User: A lone lysine stands beside a largely nonpolar, alanine-rich helical site on my target, a DUF732 domain-containing protein from Vibrio. I have an 87-residue minibinder for that site.

Target sequence: MKKSVTFRLIALALTLFTGTQAMALTVNPPPTTETFIQQARCGGYAAFLAKEANIPQYQDRMFKHIEQAAMTTLALNPDLTEGEAVVTAASEAARQLGWEQANAFHSGNMQTHQKMIMSQYIEQCS

Starting binder: MSEIEKKIQEVYNLFQKVVKEKAEKIDEKLIALLIEVGAVIAVLRNSNYLLKDKSDELSEEEKKYYREFNKELLEEFKKLKEIYKKI

This is the structural model for those sequences.
């Protein structure tokens, strides 16, 4: 369904002149497929921690990551509606969540897997 | 269509309903449901593909794992259907 959005990427990050940007101290990373994937992955990790580790504070973090990924999606394909961008971001996060659930089940040790995902989240998503 | 394939179709049908609803409105409950149902279908499709199309490459222990995992996924789907009914 949303594969075509991914193939429409515009590589805009390389055109910025950092030395000429006045007060760009809080500029977000350029919108790229890699940025989108990282944001959606973080949404998936947060979803896993909220659901499987039962830490409800991670539900709000999940929503923040999904919003960020949706904003990246819109920057990459501005013809999408806000709803379509959210679905795109949530679908990618769902893929990550499912993968971590499968890995946790296959390992047979949910607690160890939860700790590993917490460490990865802190390292990659903070 | 086998019993498991019918249930996979049911999960996909719910996913599509949520996608249609989210395309028009942003709602945190629908976002959470979309992610959780999407996770179920992604993993259930993979598990069923392995059991159906790659069974010769699986040990009996691996087949048992995927059958047990399918049961867990279908129980989760039942919970997600109840959540959807309340939205």
């Amino acid at each position: 369904m949303k594969k075509s959005v991914t193939f429409r990427l515009i590589a805009l990050a390389l055109t910025l002149f950092t030395g000429t940007q006045a007060m760009a101290l809080t500029v977000n990373p350029p919108p790229t497929t890699e940025t989108f994937i990282q944001q959606a992955r973080c949404g998936g990790y947060a979803a896993f921690l909220a659901k499987e580790a039962n830490i409800p504070q991670y539900q709000d973090r999940m929503f923040k990551h999904i919003e960020q990924a949706a904003m990246t999606t819109l920057a990459l394909n501005p013809d999408l509606t806000e709803g379509e961008a959210v679905v795109t971001a949530a679908s990618e996060a769902a893929r990550q969540l499912g993968w971590e659930q499968a890995n946790a089940f296959h390992s047979g040790n949910m607690q160890t897997h939860q700790k590993m995902i917490m460490s990865q989240y802190i390292e990659q998503c903070s | 269509m086998s019993e498991i394939e019918k249930k996979i179709q049911e999960v996909y049908n719910l996913f599509q309903k949520v996608v249609k609803e989210k395309a028009e409105k942003i709602d945190e409950k629908l976002i959470a449901l979309l992610i959780e149902v999407g996770a179920v279908i992604a993993v259930l499709r993979n598990s069923n593909y392995l059991l159906k199309d790659k069974s010769d490459e699986l040990s009996e222990e691996e087949k048992k794992y995927y059958r047990e995992f399918n049961k867990e996924l279908l129980e989760e789907f039942k919970k997600l259907k109840e959540i959807y009914k309340k939205i």

Reply: The structures and binding outcomes here are computational estimates, and none has been measured. Each round compares one binder mutation with the working design, meaning the best so far.

User: I35, on binder helix 2, packs against target M62, I66, A90, A93 and A94. How does I35→T look for binding?

Reply: Poor; predicted binding deteriorates. The variant has no reliable pose, but a smaller, polar threonine probably leaves this hydrophobic patch partly uncovered.

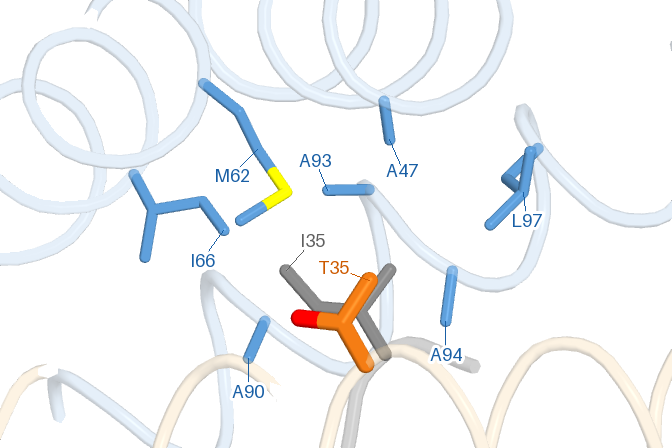
I35→T near target M62, I66, A90 and A94, with the old side chain gray, the new one orange and target residues blue. Here and below, any dashes link polar atoms that lie close in one sampled model; the description keeps to bonds found in a majority of the models.

User: Binder A39, a turn along, rests on target L97. Does A39→I bind more tightly or more loosely?

Reply: More loosely, by prediction. Its contacts are uncertain, though the branched side chain may need more room than the facing helices allow.

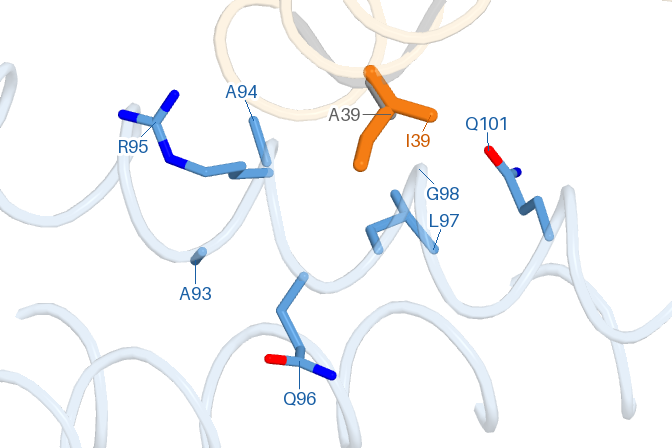
A39→I laid onto the earlier pose, near target A94, L97 and G98.

User: Is the more flexible A39→M favorable at that L97 contact?

Reply: No, it is predicted to be unfavorable, again without a dependable pose. Both larger residues lose ground, which suggests that size is the limit.

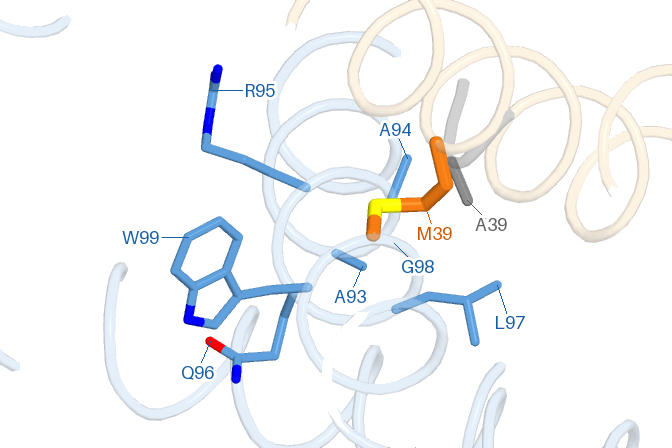
A39→M overlaid on the earlier pose, beside target A94, L97 and G98.

User: Binder V43, further along helix 2, lies against target G98. How does V43→Y look?

Reply: Modelled binding worsens, and the placement is unclear. Glycine lets a neighboring helix come close, so a tyrosine ring may hold the two apart.

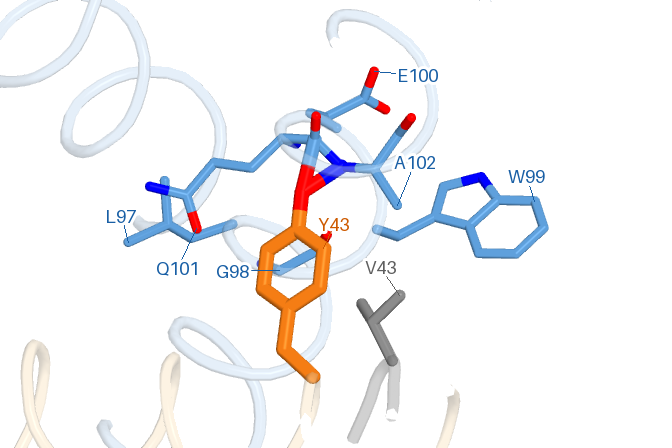
V43→Y with target G98, Q101 and A102.

User: Binder L34, also on helix 2, touches target V87 and A90. Is L34→K tighter or looser?

Reply: It is expected to be looser. No trustworthy pose emerges, but burying a charge against those nonpolar residues would likely be costly.

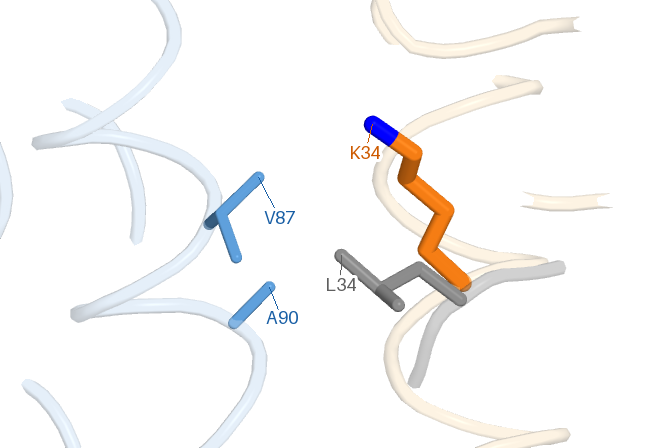
L34→K placed on the earlier pose, facing target V87 and A90.

User: Is L34→V favorable, keeping a nonpolar group toward the same pair?

Reply: No, the prediction is unfavorable, with the contacts unresolved. Valine may be too short to reach them, and it suits a helix less well than leucine.

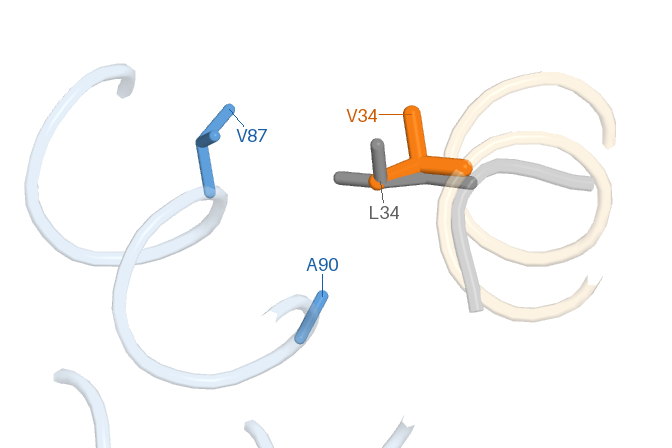
L34→V facing target V87 and A90.

User: Binder G38, within helix 2, only grazes target A94. How does G38→P look?

Reply: Poor; computed binding declines, and the binder cannot be placed with confidence. Proline lacks the backbone NH needed for helical hydrogen bonding, so it may distort the main contact helix.

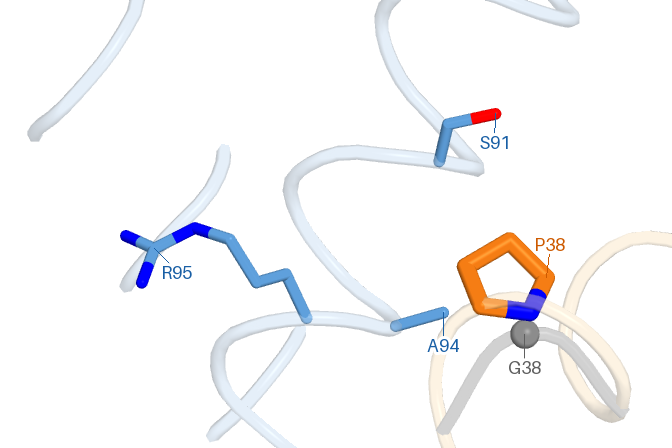
G38→P near target S91, A94 and R95.

User: Back at binder I35, among target M62, I66 and the alanines, does I35→F tighten or loosen binding?

Reply: It loosens predicted binding and leaves the pose in doubt. With threonine also worse, the patch seems to need isoleucine's shape as well as its hydrophobicity.

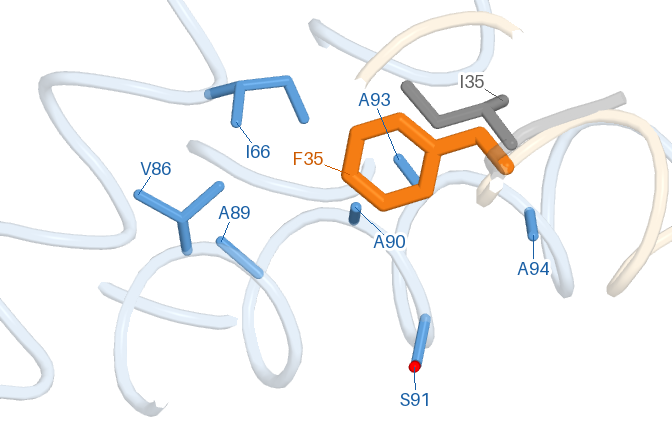
I35→F laid onto the earlier pose, among target I66, A90, A93 and A94.

User: Is L34→H favorable, where the leucine meets target V87 and A90?

Reply: It is neutral in the prediction, so leucine stays. Histidine keeps target A90, loses V87 and hydrogen-bonds to S91. The pose shifts, bringing binder F15 onto target V87 and binder I26 onto target G83. These gains may offset the lost packing in a way lysine and valine cannot.

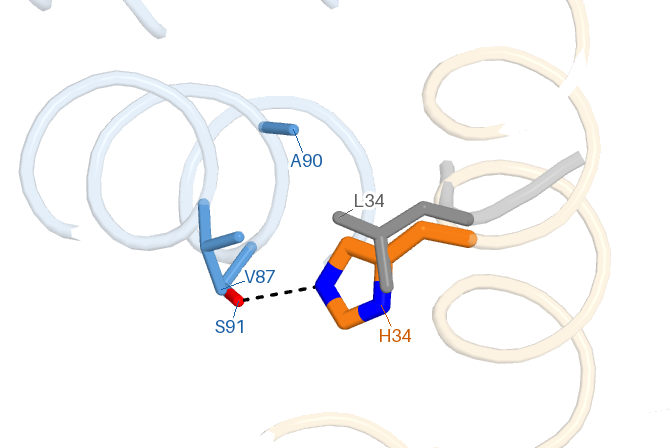
L34→H with target V87, A90 and S91.

User: Binder E28, early in helix 2, leans on target F63. How does E28→F look?

Reply: Predicted binding suffers. Two aromatic rings can pack well, but no convincing pose shows that here, and the contacts leave the loss unexplained.

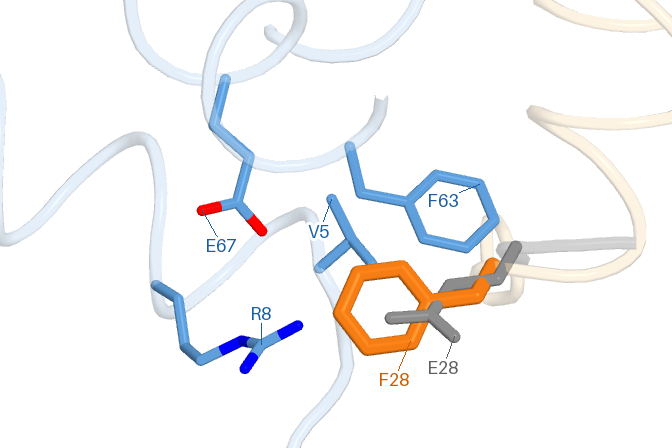
E28→F near target F63 and E67.

User: Is V43→W tighter or looser than the valine against target G98?

Reply: Looser, as modelled, with no settled placement. Like tyrosine, tryptophan is probably too bulky for this spot. The starting binder remains the working design.

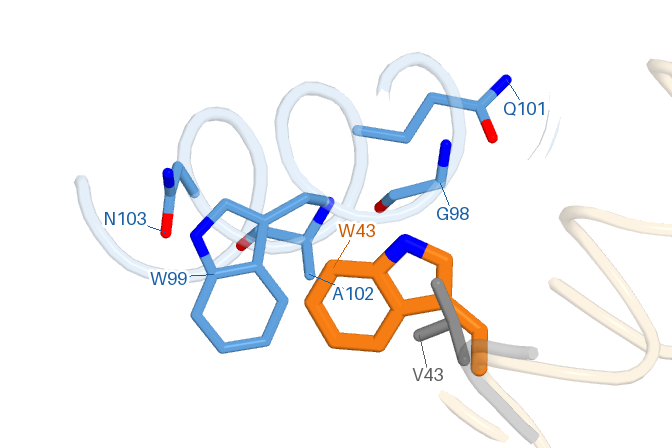
V43→W overlaid on the earlier pose, near target G98, W99 and A102.

User: Binder K22, on helix 1, just brushes target G83 and V87. Is K22→A favorable?

Reply: Yes, predicted binding improves greatly, and this becomes the working design. Alanine makes equally faint contact, but the pose shifts and binder loop residue I26 now packs against target G83. Removing a long, charged side chain may let the binder seat better. The I26 contact alone is unlikely to explain the gain, since it also appears with the neutral L34→H.

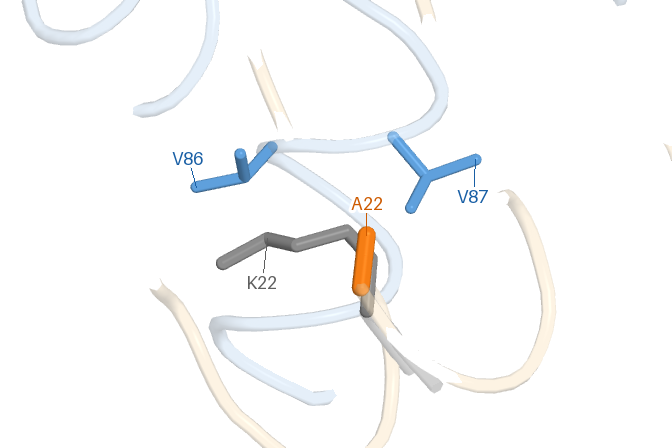
K22→A near target V86 and V87.

User: Binder E62, on helix 3, makes no consistent target contact. With A22 in place, how does E62→S look?

Reply: Unremarkable, with computed binding about the same. Serine finds no lasting partner either, which is probably why. The glutamate stays.

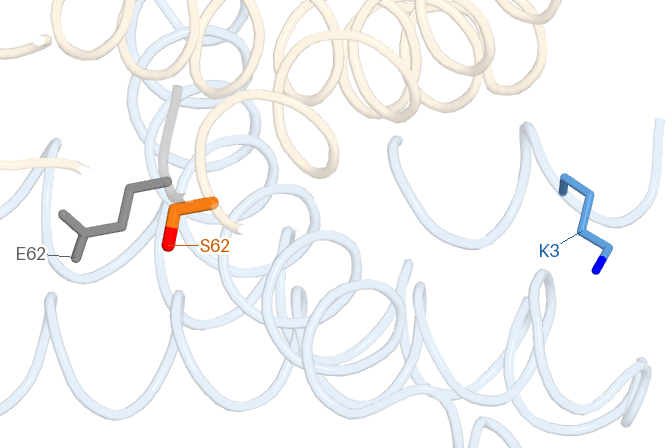
E62→S shown with target K3.

User: In the working design, V43 touches target G98 and A102. Does V43→N bind more tightly or more loosely?

Reply: More tightly, by prediction, so it is carried forward alongside K22→A. Asparagine gives up the A102 contact but still packs against G98 and hydrogen-bonds to its backbone. Glycine leaves the main chain accessible, which likely rewards a compact polar group where large rings fit badly.

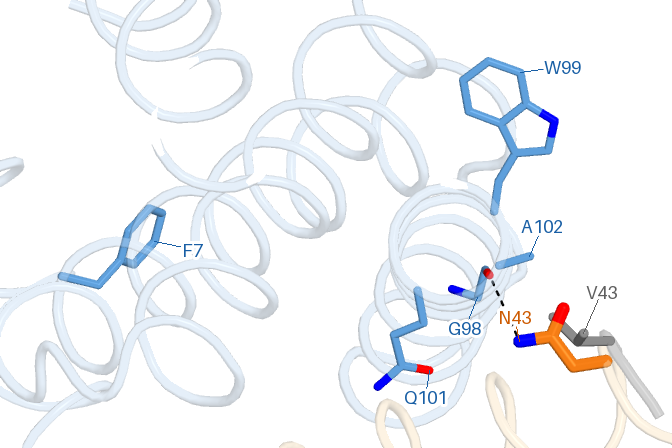
V43→N with target G98, Q101 and A102.

User: Is E28→K favorable, reversing the charge that lies against target F63?

Reply: It is predicted to be neither helpful nor harmful, and is not kept. Lysine also packs on F63. The contact may depend on the flexible carbon stretch that glutamate and lysine share and phenylalanine lacks.

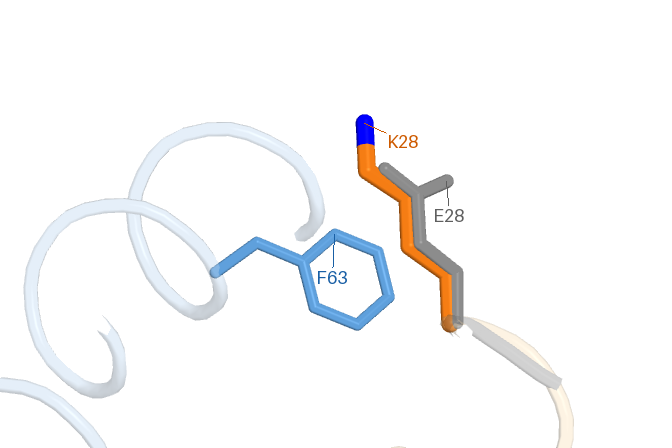
E28→K beside target F63, with the old binder laid onto the new pose.

User: Binder E72, on helix 3, sits against target F105. How does E72→Q look?

Reply: Modelled binding is essentially unchanged, so E72 remains. The similarly shaped glutamine keeps the F105 contact, suggesting that the charge matters little.

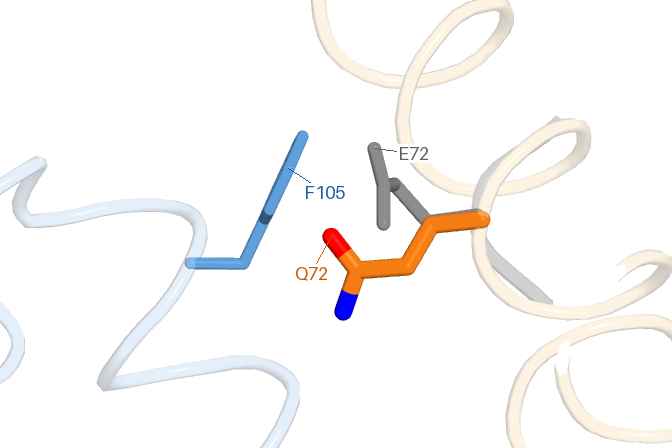
E72→Q beside target F105.

User: Binder N43 packs against target G98 and bonds to its backbone. Is N43→A tighter or looser?

Reply: It is predicted to be looser, so asparagine stays. Alanine still touches G98 but cannot make that hydrogen bond. Binder N46 gains contact with target W99, while binder I35 loses target A93 and L97. The bond may therefore help keep helix 2 seated two turns away.

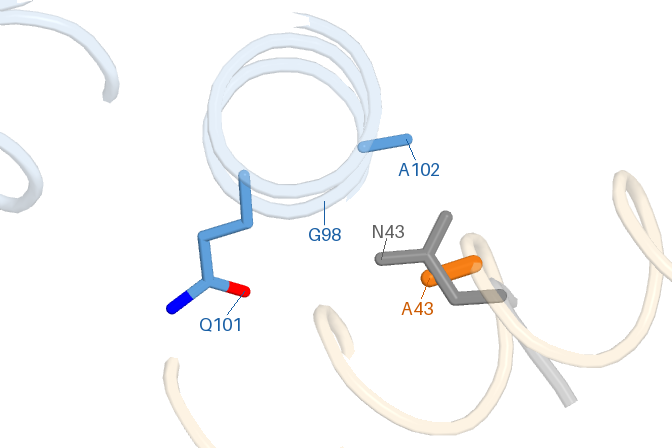
N43→A with target G98, Q101 and A102.

User: Which design is best overall?

Reply: The one carrying K22→A and V43→N. Its predicted binding is far better than the starting binder's, and its interface is modelled with confidence.

Final binder: MSEIEKKIQEVYNLFQKVVKEAAEKIDEKLIALLIEVGAVIANLRNSNYLLKDKSDELSEEEKKYYREFNKELLEEFKKLKEIYKKI

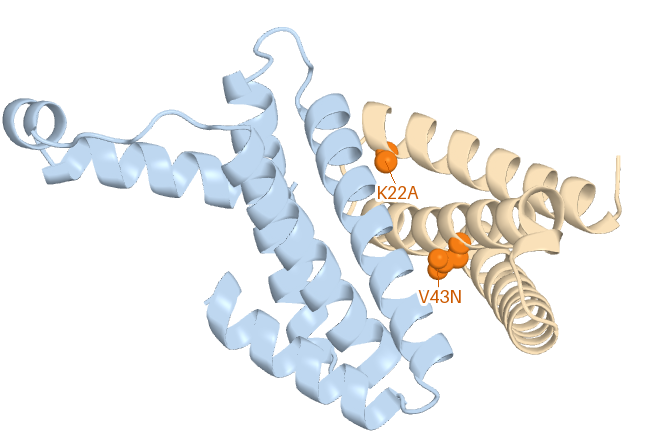
The whole final complex, with the target pale blue, the binder pale orange and the K22→A and V43→N side chains as orange spheres.

User: What does this target want from a binder?

Reply: The predictions favor a closely fitted helix 2. That means isoleucine at binder position 35 against target M62, I66, L97 and the alanines, and leucine at 34 against V87 and A90, with histidine tolerated. Position 39 is best left as a small alanine facing target L97, and 43 as an asparagine reaching the backbone of target G98.

At one end, alanine is preferred to lysine at binder position 22, while binder V19, I26 and I31 cover the target surface around V86 and V87. At the other, binder Y65 and F69 pack on target F105. Binder E36 and E76 form salt bridges with the site's lysine, target K51. These supporting contacts appear in the model but are not probed by mutation.

Charge appears to matter little at binder positions 28, 62 and 72. The predictions disfavor extra bulk at 39, aromatic rings at 28, 35 or 43, threonine at 35, lysine or valine at 34, proline at 38, and giving up the hydrogen bond at 43.